# Mutating a minibinder against a class I methyltransferase

The target, a class I SAM-dependent methyltransferase from Hyphomicrobiales: MLAREALRRVGQEGQVVGLDLNEGMLAVAARAEPKIEWRQGDAASLPFKDASFDVVISQFALMYFPDRVASLSQMWRTLAPAGRLAVAVWAPINRARGYQILVDIAARQCGGEAAAVLSAPFVLGDQAELAKLFIDSGISGASVILHEGSIRFPSIKEFIRIEVKGSPLADMLSDELMETLATESERSLAEFVVPSGEIIMPMDAHVVTANKR

The starting 94-residue binder: GRRRRSADEAEELADKLLQLPGLILVRARGKKPLDVGDFSLFDFNKQGMSAEDFDELMEIVRMFSEVAAMDPDDPDAAERRRRAEERLDRFLER

The two are predicted to dock like this:
Amino acid sequence: MLAREALRRVGQEGQVVGLDLNEGMLAVAARAEPKIEWRQGDAASLPFKDASFDVVISQFALMYFPDRVASLSQMWRTLAPAGRLAVAVWAPINRARGYQILVDIAARQCGGEAAAVLSAPFVLGDQAELAKLFIDSGISGASVILHEGSIRFPSIKEFIRIEVKGSPLADMLSDELMETLATESERSLAEFVVPSGEIIMPMDAHVVTANKR
Amino acid sequence: GRRRRSADEAEELADKLLQLPGLILVRARGKKPLDVGDFSLFDFNKQGMSAEDFDELMEIVRMFSEVAAMDPDDPDAAERRRRAEERLDRFLER
């Protein structure tokens, strides 16, 4: 796991800091790994001095930041000379075909707002726009590399329940629409079900890296 | 929950929890190279949580959020934190 691996690599004299807005999430993280310093904070206004970290890493979070330019600028600001930035975001939804199918079902059965919620994780998928975002944030020489990947759930039903419960859809969908979404998904996502009954779907990512001079 | 977790399953769940914070910042102090260009640091083969585990995790997060919102001098804050911690420990070990 990324945070624990960073902790192992820096040893006793190094330091790993984890930052998030959600204090409940941080409390959970602090119980799981007390050796990491967990700080509540806004990525757009980081409570750290200039050039005070050697590595800054963000994984699958930038899509949800309200001010991405400010957040990336803050990450870059806190990075020391010769420091390294690495940011992972989801690639375009057409490289996550199972999610594309789910969005299409939601558009037909639940409406455009539901489809928009389910597609939101993929908003930074365009490589050229992603590269421009880093340039606009004052980060030169960033490299964007596509990485093939997958995501798995115990069943299609579990996948649908998680995608609804983990998103604004939990407040938007009636039980009847939830059941309709699940029923249509059982048919349309069947191709991704493996013999164990699990669903395994492609889910590619962009990794953006940059070294600070 | 109805099933006990193996040691491997419990460790994998803890690893998922540690992916929840959006930003990780590292002071390396020069002791070991940390190569962020090495994609082995990112997990591109994600395993989703069951809906049952998700529900329990979200309740635990809510309990901690409530404690965080309390006056630090509130005499009940320590006890509520302890209850949330006990529930989290059971969740990680079950």
């Amino acid at each position: 796991m990324l945070a624990r691996e960073a902790l192992r690599r820096v040893g006793q004299e190094g330091q790993v800091v984890g930052l998030d807005l959600n204090e409940g999430m941080l409390a959970v993280a602090a119980r799981a790994e007390p050796k990491i310093e967990w700080r509540q904070g806004d990525a757009a206004s980081l409570p750290f001095k200039d050039a005070s970290f050697d590595v800054v890493i963000s994984q699958f979070a930038l899509m949800y930041f309200p001010d991405r330019v400010a957040s990336l600028s803050q990450m870059w600001r806190t990075l020391a000379p010769a420091g390294r930035l690495a940011v992972a975001v989801w690639a375009p939804i057409n490289r996550a075909r199972g999610y594309q199918i789910l969005v299409d079902i939601a558009a037909r059965q639940c409406g455009g707002e539901a489809a928009a919620v389910l597609s939101a994780p993929f908003v930074l998928g365009d490589q050229a726009e992603l590269a421009k975002l880093f340039i606009d944030s004052g980060i030169s020489g960033a490299s964007v590399i596509l990485h093939e990947g997958s995501i798995r759930f115990p069943s299609i039903k579990e996948f649908i329940r998680i995608e609804v419960k983990g998103s604004p859809l939990a407040d938007m969908l009636s039980d009847e629409l939830m059941e309709t979404l699940a029923t249509e998904s059982e048919r349309s996502l069947a191709e991704f079900v493996v013999p164990s009954g699990e669903i395994i779907m492609p889910m590619d990512a962009h990794v953006v890296t940059a070294n600070k001079r | 929950g109805r099933r006990r977790r193996s040691a491997d399953e419990a460790e994998e769940l803890a690893d998922k929890l540690l992916q929840l914070p959006g930003l990780i910042l590292v002071r390396a102090r020069g002791k070991k190279p940390l190569d962020v260009g090495d994609f082995s640091l990112f997990d591109f083969n994600k395993q989703g949580m069951s809906a049952e585990d998700f529900d329990e995790l979200m309740e635990i997060v809510r309990m901690f959020s409530e404690v965080a919102a309390m006056d630090p001098d509130d005499p009940d804050a320590a006890e509520r934190r302890r209850r949330a911690e006990e529930r989290l420990d059971r969740f990680l070990e079950r």

The binder's first strand pairs with target strands around Val17 and Ile57. A loop and second strand reach toward target His147 and Ser150, while helices flank target Val28 and Lys165. All structures and outcomes here are computed, so changes in binding are predictions rather than measurements.

Each mutant is compared with the baseline, the best design so far. Mutations are in the binder, and the contacts named for them are target residues.

## R29P/S65N

Loop residue Arg29 lies against target Glu13 and Gly14, and helical Ser65 hydrogen-bonds to the Gly24 backbone. What do proline and asparagine do here?

Predicted binding is improved, and this mutant becomes the baseline. Pro29 retains Glu13, while Asn65 keeps the Gly24 bond and adds one to target Asn22. A stiffer loop or the longer polar reach could be responsible.

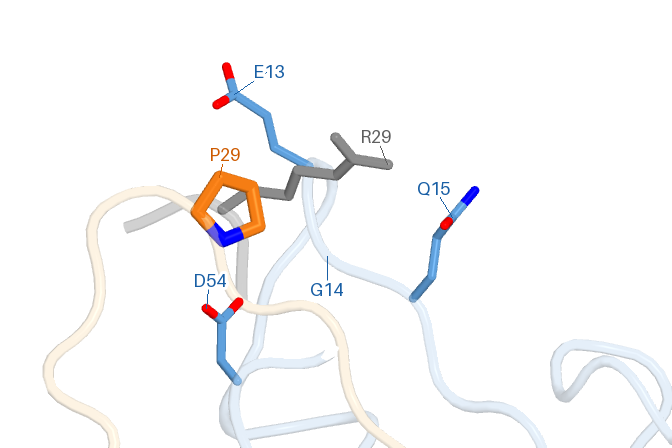
R29P near target Glu13 and Gly14, with the old side chain gray, the new one orange and target residues blue. These views use one predicted model apiece and draw its polar contacts as dashes; the text follows the consensus of the predictions, so the two can differ.

## I24V/G37N

Strand residue Ile24 contacts target Leu2 and Ala3 and pairs with Ile57; Gly37, in the second helix, bonds to Arg84 through its backbone. Can these positions take valine and asparagine?

Predicted affinity decreases, so the baseline stands. Val24 preserves the contacts, but Asn37 loses the Arg84 bond, making the glycine replacement the likelier cause.

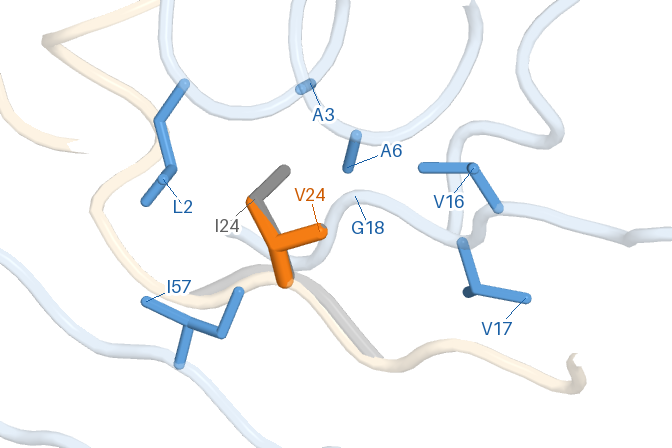
I24V beside target Leu2, Ala3 and Ile57.

## A28V

Ala28, just past the first strand, touches target Val10 and makes a backbone hydrogen bond to Asp54. How does a larger side chain fare?

It comes out behind in the prediction and is dropped. Valine keeps both interactions and also presses on Asp54, while binder Gly22 and Asp38 lose polar contacts. Branching may crowd this loop.

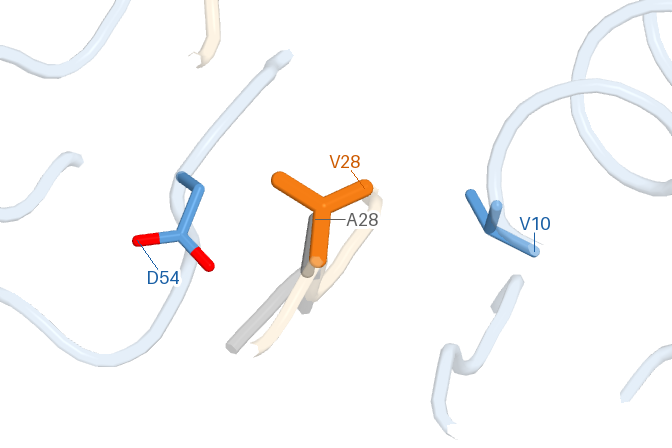
A28V with target Val10 and Asp54.

## P33D/L88A

Pro33, in the second helix, grazes the target around Gly83, and Leu88, in the fourth, rests on Val28 and Arg31. What follows from aspartate and alanine?

Predicted binding is essentially unchanged, and neither is kept. Asp33 has no lasting contact and Ala88 only brushes Arg31, suggesting that both original side chains are dispensable.

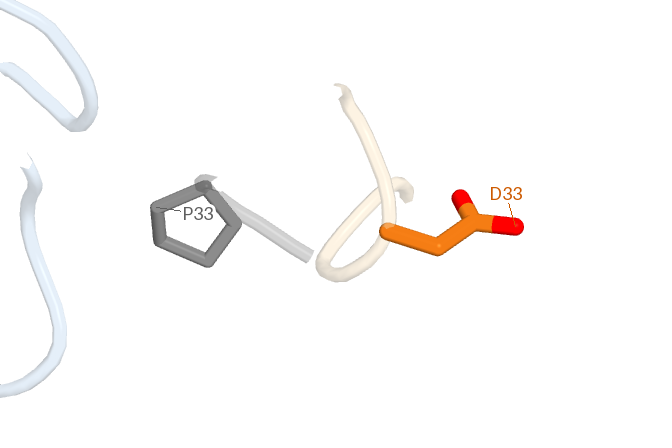
P33D, with the old binder laid onto the new pose and no target residue close enough to draw.

## L25I/L41P

Strand residue Leu25 nestles against target Phe48, Phe53 and Val56, and loop residue Leu41 against Glu5, Arg9 and Ile57. What if they become isoleucine and proline?

Predicted affinity is far lower, and both leucines stay. Ile25 loses Val56, and Pro41 gives up all of leucine's packing. Proline's short, backbone-constraining ring is the likelier culprit, though neither mutation is tested alone.

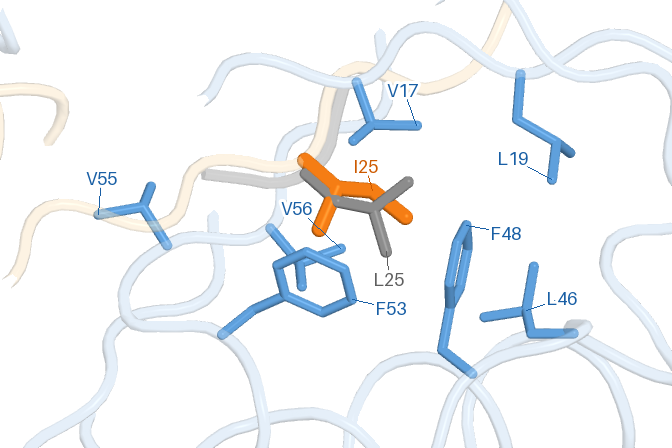
L25I among target Phe48, Phe53 and Val56.

## L17I

Leu17, in the first helix, sits on target Val28. Does swapping it for its isomer matter?

The predicted effect is positive, and Ile17 joins the baseline. It touches the same valine, so the contacts do not explain the gain; its shape may fit that nonpolar surface more closely.

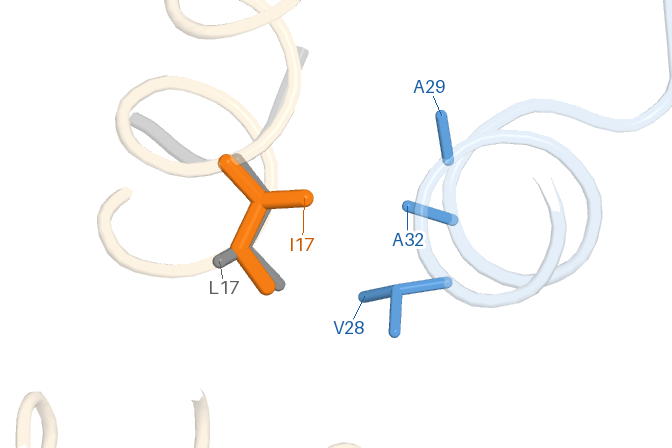
L17I facing target Val28, Ala29 and Ala32.

## I24A/L34I

Ile24 now contacts target Leu2 and Ile57, while Leu34, in the second helix, leans on Arg84. What happens with alanine and isoleucine?

Predicted affinity holds about level, leaving the baseline in place. Ala24 loses its packing but still pairs with Ile57, and Ile34 retains Arg84. Backbone pairing may matter more than bulk at position 24.

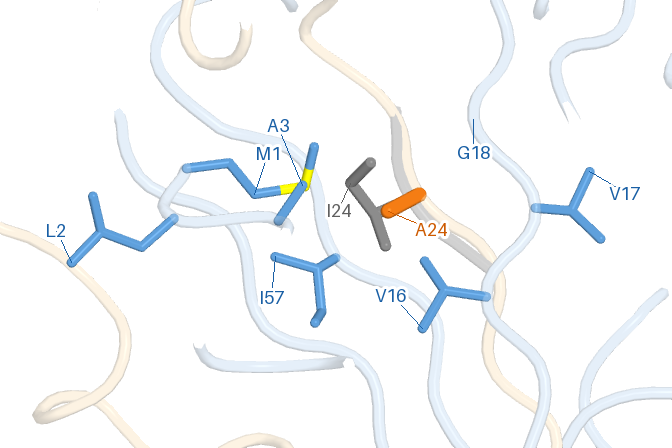
I24A near target Leu2, Ala3 and Ile57.

## L25F/S50M

Leu25 lies among target Val17, Phe48, Phe53 and Val56, and loop residue Ser50 skims Pro154, Glu158 and Ile162. What does enlarging both do?

Predicted binding is about the same, so neither carries forward. Phe25 reaches Leu19 and Leu46, but binder Leu23 loses Leu46, perhaps offsetting the gain. Met50 remains peripheral.

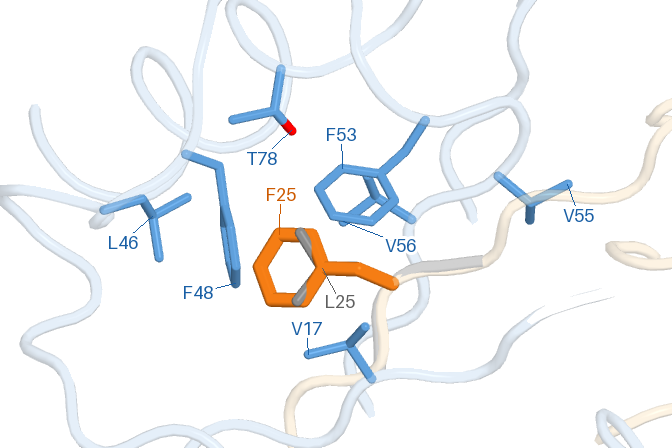
L25F among target Leu46, Phe48, Phe53 and Val56.

## D35R/F44Y

Asp35, in the second helix, scarcely reaches target Arg9. Loop residue Phe44 contacts His147, Ala205 and Val207 and pairs with the Ser150 backbone. How do a charge reversal and an added hydroxyl fare?

Predicted binding is reduced, and the mutant is discarded. Arg35 sits near the like-charged Arg84. Tyr44 bonds to the Glu148 backbone but loses Val207 and the Ser150 pairing. Either repulsion or a displaced loop could account for this.

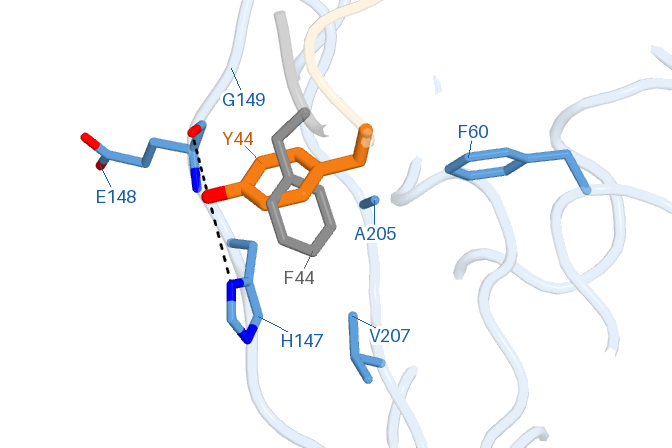
F44Y beside target His147, Glu148, Ala205 and Val207.

## L34Y/L41M

Leu34 touches target Arg84, and Leu41 fits against Glu5, Ala6, Arg9 and Ile57. What do tyrosine and methionine change?

Predicted affinity barely moves, and the baseline remains. Tyr34 keeps Arg84, while Met41 preserves leucine's contacts and adds Leu2. A flexible nonpolar chain seems an adequate substitute there.

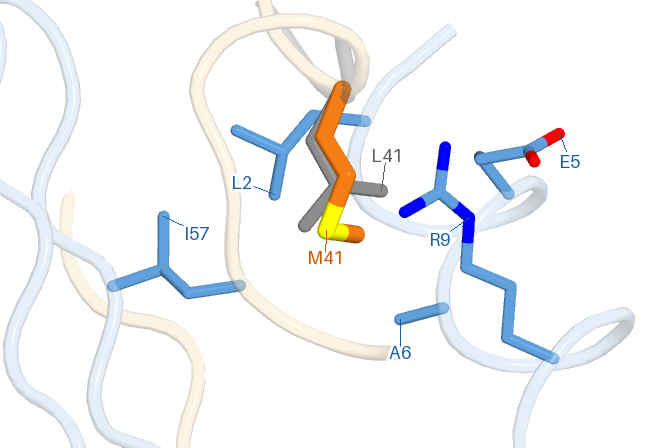
L41M against target Leu2, Glu5, Ala6, Arg9 and Ile57.

## L25F/P33N

Leu25 occupies the hydrophobic patch at target Phe48 and Phe53, while Pro33 lies loosely near Gly83. What about pairing phenylalanine with asparagine?

Predicted binding is effectively unchanged, and both are set aside. Phe25 again gains Leu46 as binder Leu23 loses it, and Asn33 finds no stable partner. The patch apparently accepts a ring without rewarding it.

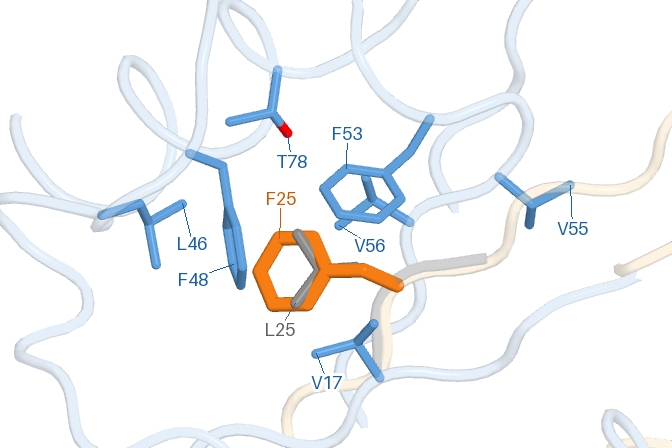
L25F with target Val17, Leu46, Phe48 and Phe53.

## I24L/F39E

Ile24 rests on target Leu2 and Ile57, and loop residue Phe39 on His147. How do leucine and glutamate compare?

This mutant comes out ahead in the prediction and becomes the baseline. Leu24 contacts Leu2 and Ala3 and still pairs with Ile57; Glu39 touches His147 and Val207. Binder Gln19 also gains a backbone hydrogen bond to Gln59. Leucine may fit better, or glutamate may suit a site beside histidine, but their contributions cannot be separated.

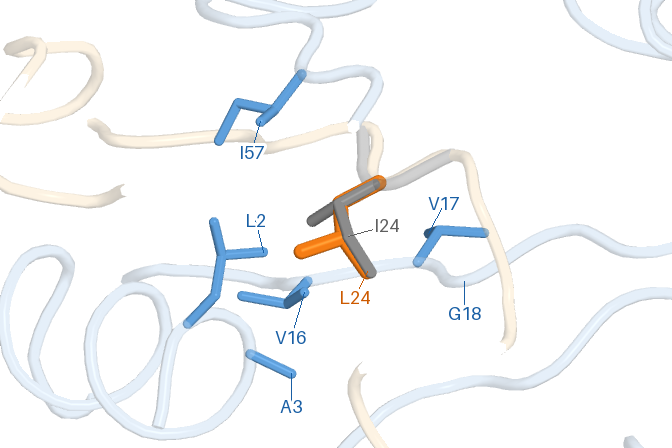
I24L alongside target Leu2, Ala3 and Ile57.

## Q19S/N45Q

Gln19, in the first helix, bonds through its backbone to target Gln59, and strand residue Asn45 hydrogen-bonds to Ser150. What if the first shrinks and the second lengthens?

The predicted effect is neutral, so the baseline stays. Gln45 maintains the Ser150 bond, while Ser19 loses the Gln59 bond, which therefore seems to contribute little.

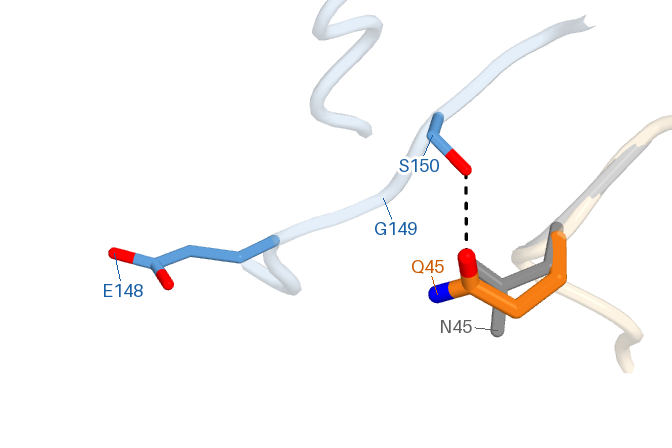
N45Q near target Gly149 and Ser150.

## S40E

Loop residue Ser40 hydrogen-bonds to target Arg9. What does a negative charge do here?

Predicted affinity is about the same, and serine stays. Glu40 hardly touches Arg9, which instead forms a salt bridge with binder Asp38. One interaction may simply replace the other.

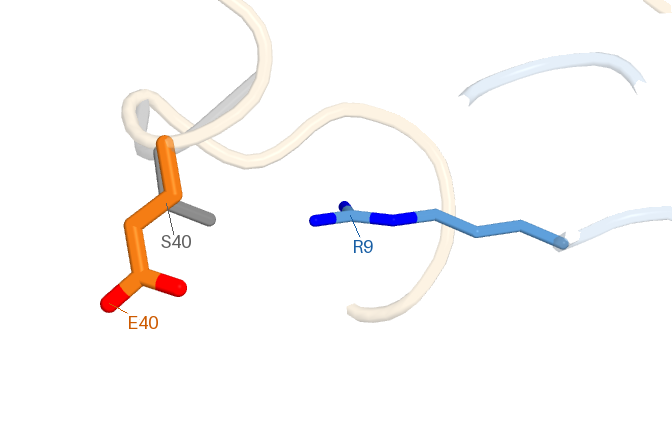
S40E beside target Arg9.

## L41Y/L92Q

Leu41 contacts target Leu2, Glu5, Ala6, Arg9 and Ile57, while Leu92, in the fourth helix, lies on Arg31. Can they take tyrosine and glutamine?

Predicted affinity is lower, and neither is adopted. Tyr41 keeps the same neighbors, and Gln92 retains Arg31 while bonding to the backbone of target Val28. These contacts leave the decline unexplained, though a rigid ring may fit position 41 less well than leucine or methionine.

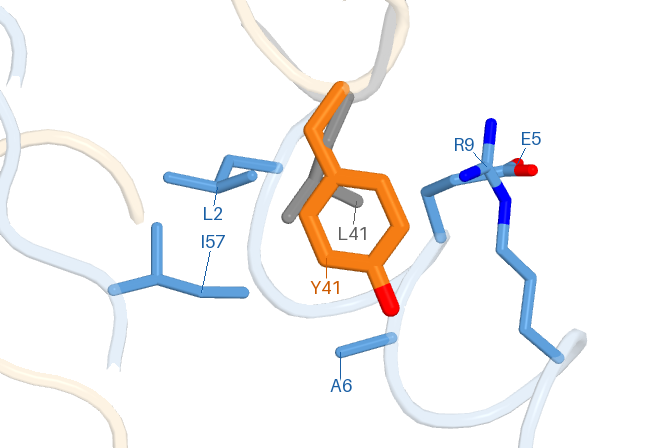
L41Y with target Leu2, Glu5, Ala6, Arg9 and Ile57.

## L18Q/R27H

Leu18, in the first helix, packs against target Arg4, Ala29, Ala32, Glu33 and Trp38. Strand residue Arg27 hydrogen-bonds to Gln15 and the Ser52 backbone and lies on Phe53. What do glutamine and histidine bring?

The predicted effect is negative, so the baseline is retained. Gln18 makes no persistent contact. His27 keeps backbone pairing with Gln15 but trades its other interactions for a bond to Asp54. Lost hydrophobic packing and shorter reach probably both count.

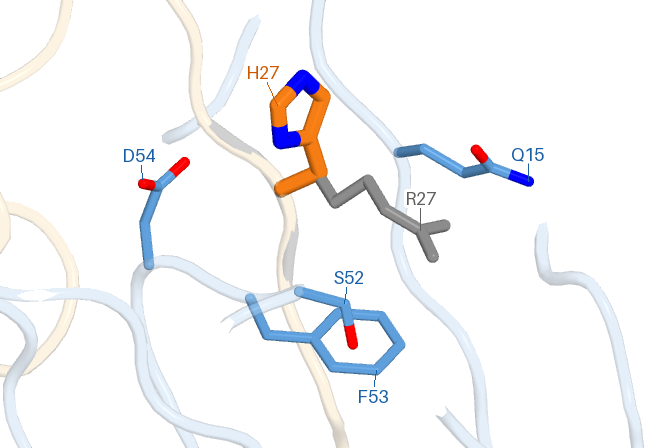
R27H among target Gln15, Ser52, Phe53 and Asp54.

## The resulting design

The best design carries L17I/I24L/R29P/F39E/S65N. It comes out far ahead of the start in the prediction, with a confidently modelled interface.

Its sequence: GRRRRSADEAEELADKILQLPGLLLVRAPGKKPLDVGDESLFDFNKQGMSAEDFDELMEIVRMFNEVAAMDPDDPDAAERRRRAEERLDRFLER

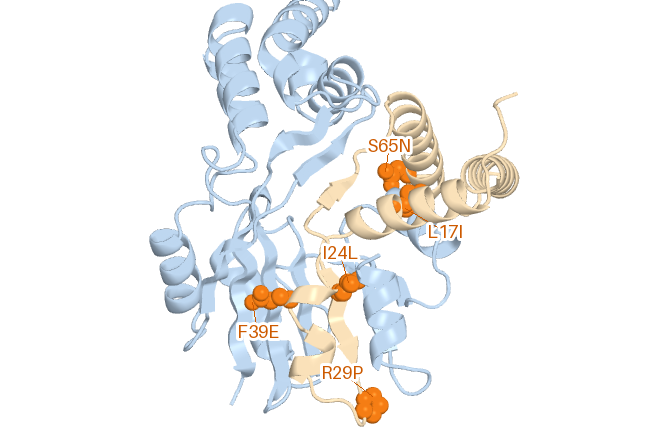
The whole final complex, with the target pale blue, the binder pale orange and side chains that differ from the start as orange spheres.

## What this target wants

The predictions favor keeping the backbone pairing of binder residues 23–27 with the target's strands, and of residues 44–48 with target Ser150 and Arg152. Nonpolar binder side chains support it: Leu18 by target Trp38, leucine or phenylalanine at 25 by Phe48 and Phe53, leucine or methionine at 41 by Ile57, and Phe42 and Phe44 by Val207.

They also favor binder Ile17 against target Val28, a small residue at 28, and Arg27's long polar reach. Pro29 with Asn65, and Leu24 with Glu39, are supported only as pairs. Binder positions 33, 34, 40 and 88 appear tolerant.

The predictions argue against valine at binder position 28. Less certainly, since these come from double mutants, they disfavor proline or tyrosine at 41, a polar residue at 18, replacing Gly37, tyrosine at 44, and positive charge at 35 beside target Arg84.